# Editing a nanobody against a Bradyrhizobium DUF465 domain-containing protein

Target, the DUF465 domain-containing protein: MDRATLLRHLAEAERHVADGERHIARQEELINELRRDGHDLETASEVLATMQQSQVLHLEHRDRILREIDELE

Starting nanobody, numbered sequentially rather than by an antibody scheme: EVQLLESGGGEVQPGGSLRLSCAASGFTVSSSIMSWYRQAPGKQREWVSTISRKGSAYYAESVKGRFTISRDNAKNTLYLQMSSLRAEDTAVYYCATTAYVRRGGRYILKYYWGQGTLVTVKP

In silico complex, binder last:
């Protein structure tokens, strides 16, 4: 895969990382609100765990792209 | 434990320059993947630049040729040198890094952000 294509993939991967962090932050705020109000946290916490698992995959993908580009240089 | 503190933001005229700093603690900047992101009012946070573990620099198309990412091992600090600034560069700028957390048979990356520093380019 050439350098220009890998750079486009990097930009996309960085966008997915930013989106994932935004989603996690929003879900964490929801959980804090539920906790303050004395509501059940189970469903919201399961959603957060799923978001965190997806974010690990986004970060691993970004890291792989960076390694590939670095090896061309 | 991992902490990131951005500074260096301010008001600047179009065409001007600023250097942002990101002081890091709890990890070593010189061997880490580190990034700058920015968020303009009412918009989503967008990627600006990344420096790889080996020190190679990468940039979003909108800033390429105008911004330079770098790091200083002695100060454990990441920098973003911005030049030829435009109104659309107005945003809160964040530095970010990842750290791995190992638990049993799992290996989890966690992403850390600073509090941000505001850059305002006057119209």
């Amino acid at each position: 895969m050439d350098r220009a294509t890998l750079l486009r993939h990097l930009a996309e991967a960085e966008r997915h990382v930013a989106d994932g962090e935004r989603h996690i932050a929003r879900q964490e705020e929801l959980i804090n609100e539920l906790r303050r109000d004395g509501h059940d946290l189970e469903t919201a916490s399961e959603v957060l765990a799923t978001m965190q698992q997806s974010q690990v995959l986004h970060l691993e993908h970004r890291d792989r792209i960076l390694r590939e580009i670095d090896e061309l240089e | 434990e991992v902490q990131l503190l951005e500074s260096g933001g301010g008001e600047v005229q179009p065409g001007g320059s600023l250097r942002l700093s990101c002081a890091a603690s709890g990890f070593t900047v010189s061997s880490s993947i580190m990034s700058w992101y920015r968020q303009a009012p009412g918009k989503q946070r967008e990627w600006v630049s990344t420096i790889s573990r080996k020190g190679s620099a990468y940039y979003a198309e909108s800033v390429k040729g105008r911004f330079t990412i770098s790091r200083d091992n002695a100060k454990n600090t990441l920098y973003l040198q911005m030049s030829s600034l435009r109104a659309e560069d107005t945003a809160v700028y964040y530095c970010a890094t990842t750290a791995y957390v190992r638990r049993g048979g799992r290996y989890i990356l966690k992403y850390y952000w600073g509090q941000g520093t505001l850059v305002t380019v006057k119209p």

All structures and binding changes here are computed, not measured, and reflect how a prediction model rates each design's interface.

## S35R + S56N + Y107H

How do these edits, one in each CDR, affect the starting nanobody?

Prediction: The design ranks far lower, so the start remains the current lead. Binder S35 lies just within reach of target E14 and R62, S56 hydrogen-bonds to target D70, and Y107 has no lasting contact. The edited nanobody cannot be placed reliably, leaving the cause open.

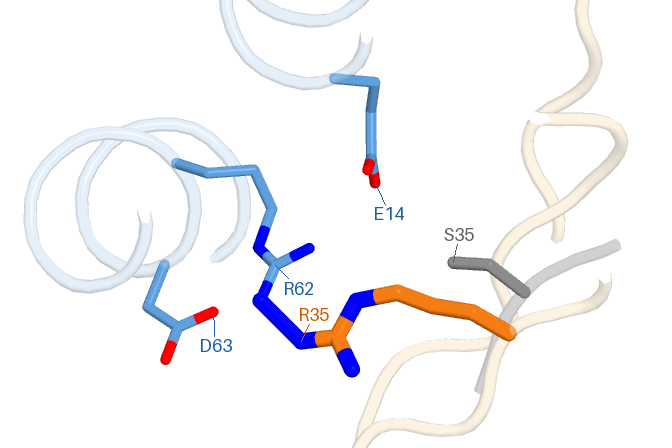
S35R near target E14, R62 and D63, with the old side chain gray, the new one orange and target residues blue. Only one of the repeated predictions is pictured each time, with dashes for its possible hydrogen bonds; the text goes by what most predictions agree on, which may be fewer bonds.

## S52T + R53N + R106S

What follows from adding a methyl group and removing two arginines?

Prediction: A large predicted loss, and the edits are dropped. In CDR2, S52 hydrogen-bonds to target D70 and R53 grazes target D63, while R106 in CDR3 has no stable partner. No dependable pose remains. Crowding at D70 or less positive charge near these acids could contribute.

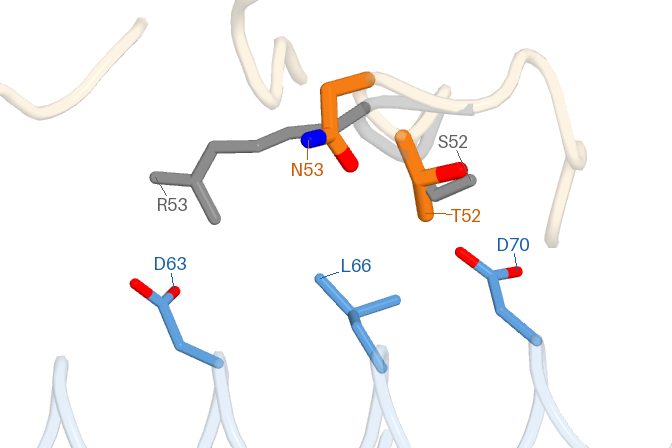
S52T + R53N overlaid on the earlier pose, beside target D63, L66 and D70.

## Y111L

How does leucine compare with tyrosine at this CDR3 position?

Prediction: Leucine is computed to be favorable, and this design becomes the current lead. Y111 rests against target V17, E21 and L59; leucine keeps the last two, and binder R53 gains a salt bridge to target D63. A smaller nonpolar side chain may let the surfaces settle together.

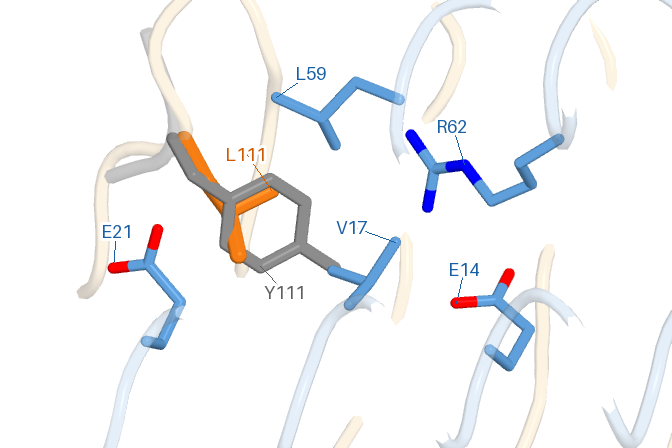
Y111L among target V17, E21 and L59.

## S35L

What if a small polar residue in CDR1 becomes leucine?

Prediction: The edit is predicted to be very harmful, so serine stays. In the current lead, S35 hydrogen-bonds to target R62. Leucine's side chain cannot, and the nanobody adopts another pose in which L35 only brushes target V56. The original site probably lacks room for it.

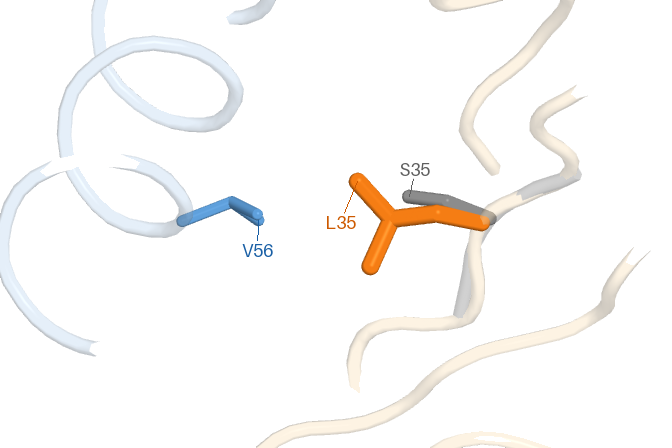
S35L near target V56, with the old binder overlaid on the new pose.

## S56N + R103G + L109K

Where does this mix of CDR2 and CDR3 edits rank?

Prediction: It ranks higher, and all three edits carry forward. N56 keeps serine's hydrogen bond to target D70, and G103 gives up a faint contact with target Q52. Where L109 touched target L59, lysine also reaches E60 and forms a salt bridge with D63. Binder R53 loses its own bridge to D63, and S35 its bond to target R62. Lysine plausibly suits this acidic patch, though its contribution is not isolated.

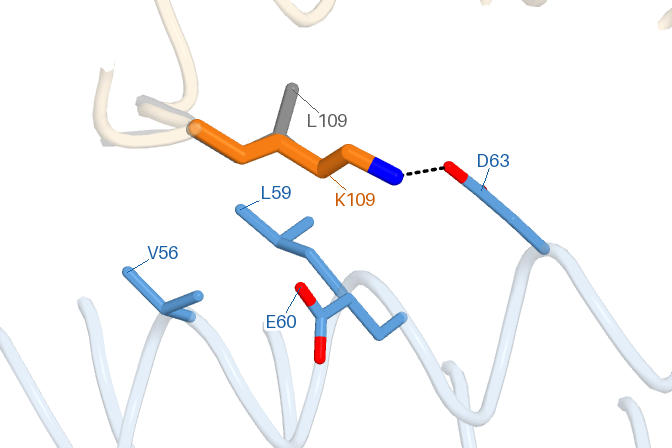
L109K beside target L59, E60 and D63.

## S52T + N56H + L111R

How does the current lead respond to three larger side chains?

Prediction: The design is far inferior by the score and is set aside. Binder S52 and N56 both hydrogen-bond to target D70, while L111 lies against target E21 and L59. After editing, the pose is too uncertain to show which site is responsible.

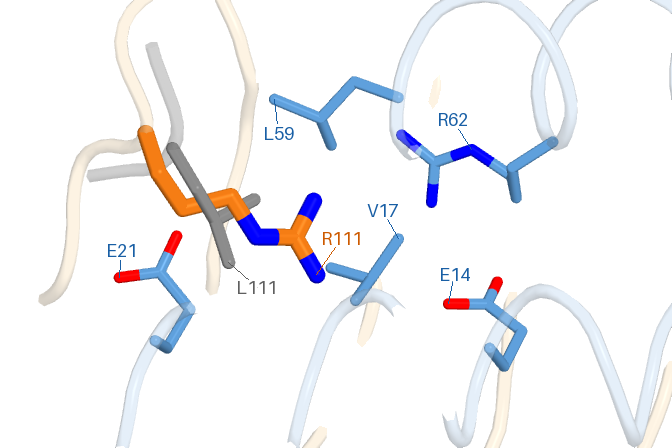
L111R near target V17, E21, L59 and R62.

## N56R + K109W + L111K

What happens with new positive charges at binder positions 56 and 111 and an aromatic ring at 109?

Prediction: The combination is computed to be strongly unfavorable and is not kept. It replaces the residues that bond to target D70, pair with D63 and rest on E21 and L59. Tryptophan cannot form lysine's salt bridge, but without a trustworthy pose no single edit can be blamed.

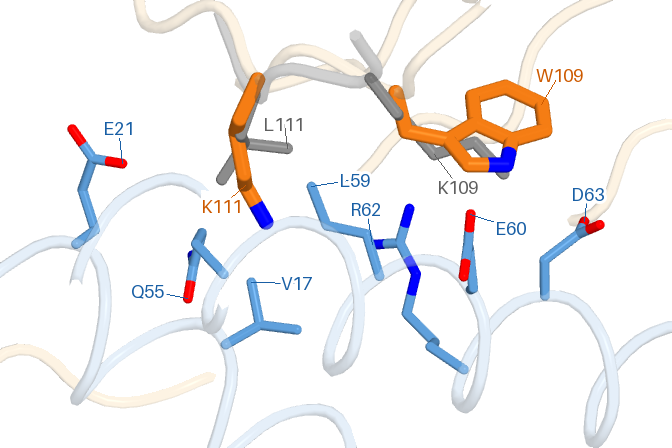
K109W + L111K near target E21, L59, E60 and D63.

## I33M

Does it matter whether this hydrophobic CDR1 residue is branched or linear?

Prediction: Methionine ranks lower, so isoleucine stays. Both touch target L66, but methionine trades target D63 for R62. In the framework, Y37 leaves target A18 and bonds to R62, and W47 loses a hydrogen bond to target E14. The longer side chain may unsettle neighboring contacts.

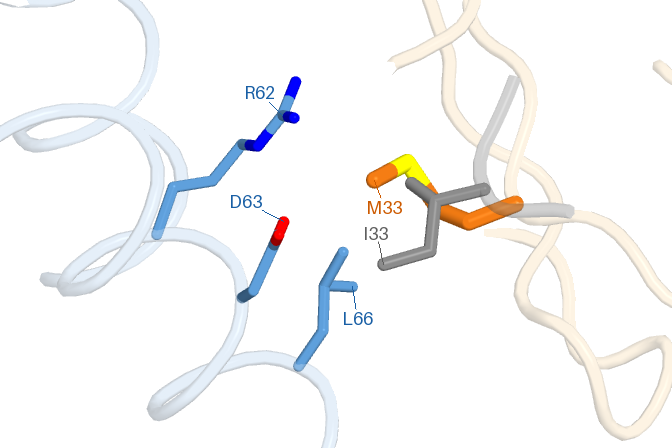
I33M beside target R62, D63 and L66.

## S35T + Y58F + I108L

What do three conservative edits add up to?

Prediction: Together they are predicted to be harmless, with no clear gain, and the current lead stands. F58 loses tyrosine's hydrogen bond to target D70 but still nestles against L7, L10, L66 and I69. T35 gains a bond to target R62, and position 108 moves from grazing target V56 to resting on Q52. Binder W47 loses its packing on target L10 and its bond to E14. These changes may cancel out.

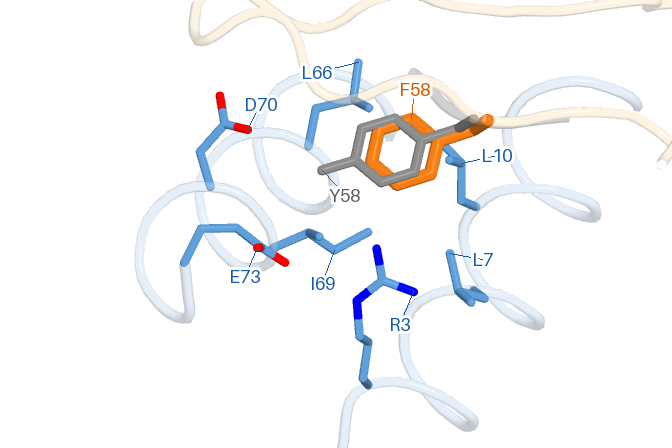
Y58F among target L7, L10, L66, I69 and D70.

## L111H

How does a polar ring fare in place of this CDR3 leucine?

Prediction: Histidine brings a predicted loss, and leucine is retained. It keeps target E21 and L59 and adds V17. Binder N56 and T98 also gain contacts, while W47 loses its bond to target E14. The contacts alone do not explain the drop.

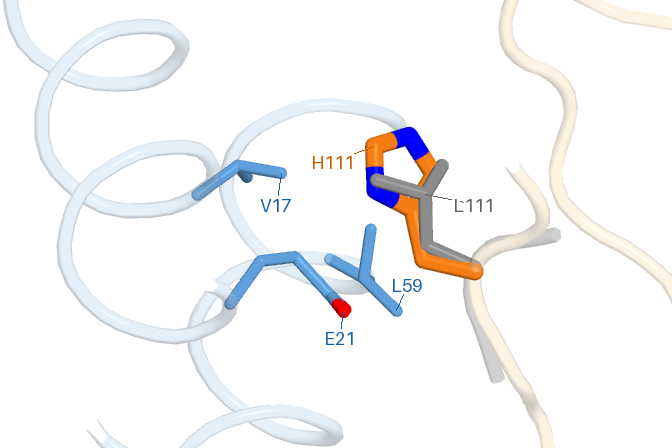
L111H against target V17, E21 and L59.

## T50R + K54Y + N56R

What is the effect of two arginines and a tyrosine in CDR2?

Prediction: The design ranks far below the current lead and is discarded. Binder T50 hydrogen-bonds to target E14 and touches L66, while K54 and N56 engage target D70. No convincing pose emerges afterward, possibly because long arginines cannot fit where short polar residues sat.

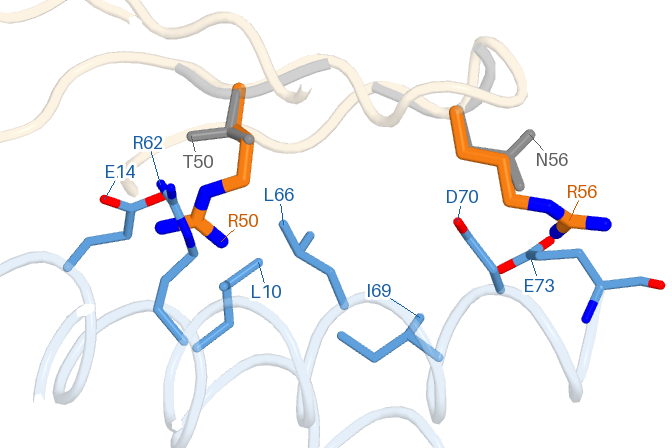
T50R + N56R overlaid on the earlier pose, near target E14, L66 and D70.

## I33N + Y58K + K109M

What comes of changing the chemistry of a contact in every CDR?

Prediction: The ranking is about level, so the current lead is kept. The pose, however, is different. Binder position 33 leaves target D63 and L66 for E28 and Q52. Position 58 leaves its hydrophobic patch and forms a salt bridge with target E42. M109 loses the bridge to target D63 and lies against E21, Q55 and L59. A similar rank therefore says little about these edits in the original site.

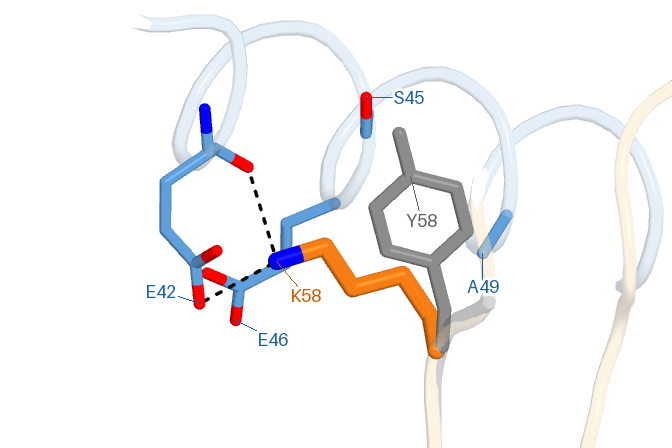
Y58K near target E42, S45, E46 and A49, with the old binder overlaid on the new pose.

## K110R

Does exchanging one positive CDR3 residue for another change anything?

Prediction: Arginine gives a predicted gain and joins the current lead. Lysine only skims target L59, whereas arginine lies along target E21 and forms salt bridges with E21 and E28. Its broad guanidinium group probably helps it span both acids. Binder T98 now bonds to target R62, N56 reaches target E73 and I108 meets target Q52, while T98 and L111 release target L59.

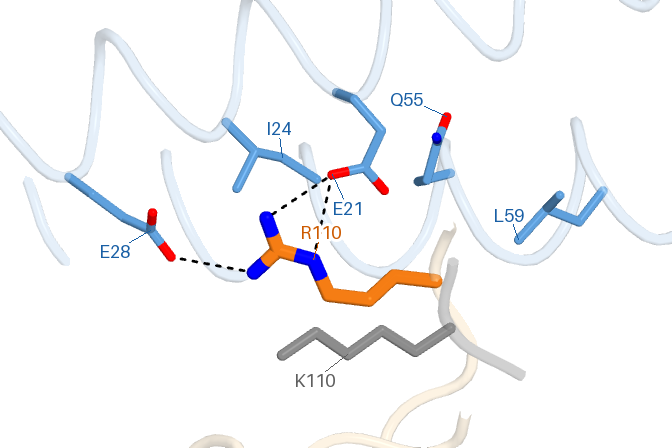
K110R near target E21, E28 and L59.

## L111Y

With R110 next door, how does the original tyrosine compare?

Prediction: It is far inferior by the score, so leucine stays. L111 touches target V17 and E21, with a backbone hydrogen bond to E21. Tyrosine adds target L59 but lacks that bond. Although binder Y37 and Q44 gain hydrogen bonds, R110 no longer lies along E21, and T98 and I108 lose their contacts with target R62 and Q52. As with histidine, a ring may fit this part of CDR3 poorly.

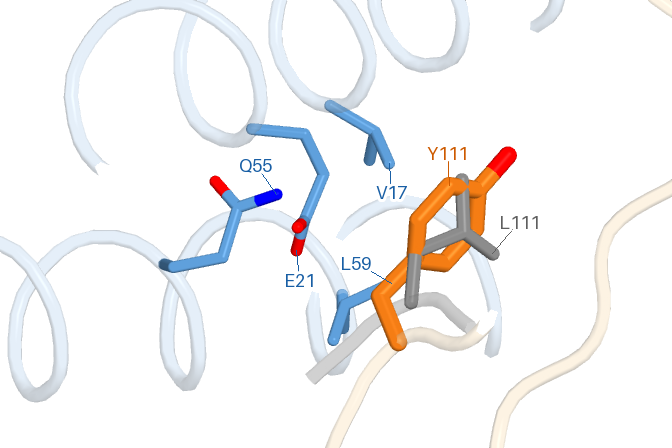
L111Y beside target V17, E21 and L59.

## S35F

What does an aromatic side chain do at this CDR1 position?

Prediction: It is computed to be highly unfavorable and is not adopted. Serine sits at the edge of contact with target E14 and R62. Phenylalanine presses on R62, the pose shifts, and binder Y37 loses target A18. Like the leucine result, this suggests limited space.

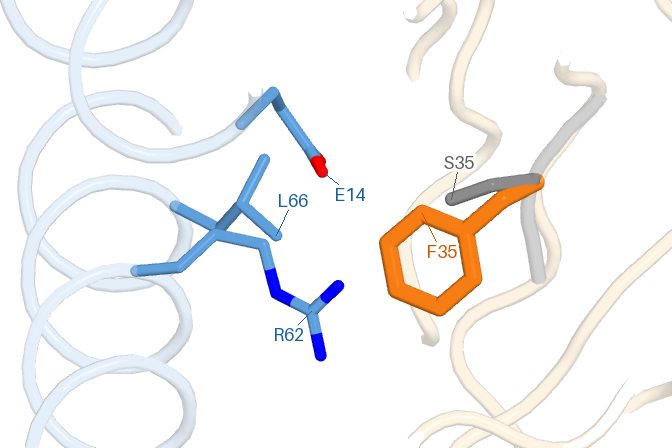
S35F near target E14, R62 and L66.

## K54E

How does reversing a charge in CDR2 play out?

Prediction: The predicted loss is large, and lysine is kept. K54 rests against target D70, whereas glutamate ends up near target E60, another negative charge. Repulsion from this acidic helix is a likely cause.

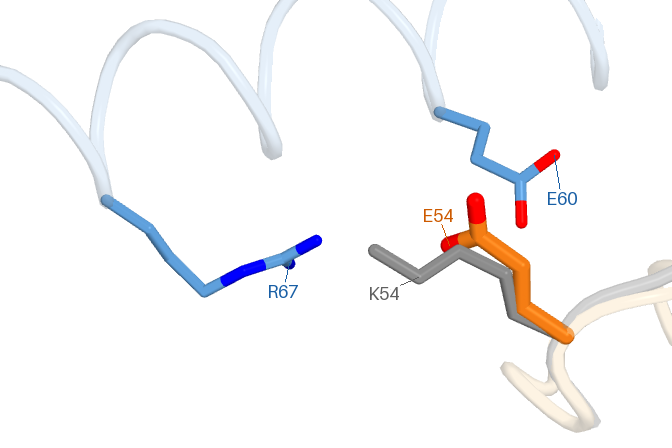
K54E near target E60 and R67, with the old binder overlaid on the new pose.

## What the predictions favor

The best design carries S56N + R103G + L109K + K110R + Y111L and ranks far above the start.

Final sequence: EVQLLESGGGEVQPGGSLRLSCAASGFTVSSSIMSWYRQAPGKQREWVSTISRKGNAYYAESVKGRFTISRDNAKNTLYLQMSSLRAEDTAVYYCATTAYVRGGGRYIKRLYWGQGTLVTVKP

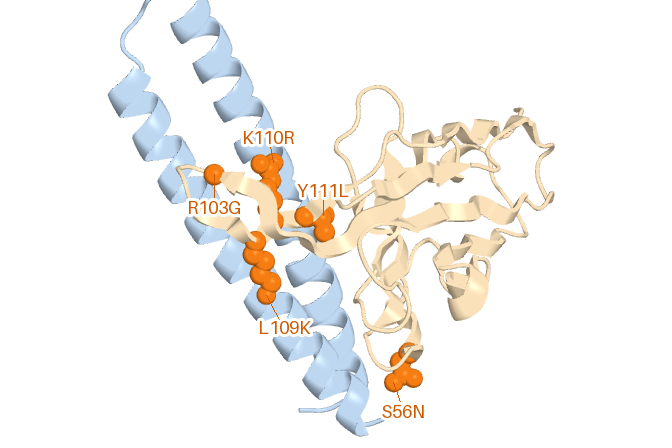
The final complex, with the target pale blue, the binder pale orange and side chains that differ from the start as orange spheres.

The predictions favor hydrophobic packing bordered by partners for the target's acids. Binder I33, W47 and an aromatic residue at 58 cover the patch around target L10 and L66, while Y37 and T50 hydrogen-bond to target E14. Around target D70, the favored arrangement has short polar residues at binder 52 and 56 and lysine at 54.

In CDR3, the clearest preferences are arginine at 110, pairing with target E21 and E28, and leucine at 111. The case for K109 is weaker: it arrives with other edits and touches only target V56 in the final model.

The predictions argue against bulk at binder 35, methionine at 33, negative charge at 54, and tyrosine or histidine at 111. Larger residues at 50, 52 and 56, beyond asparagine at 56, also look risky, though they appear only in combined edits.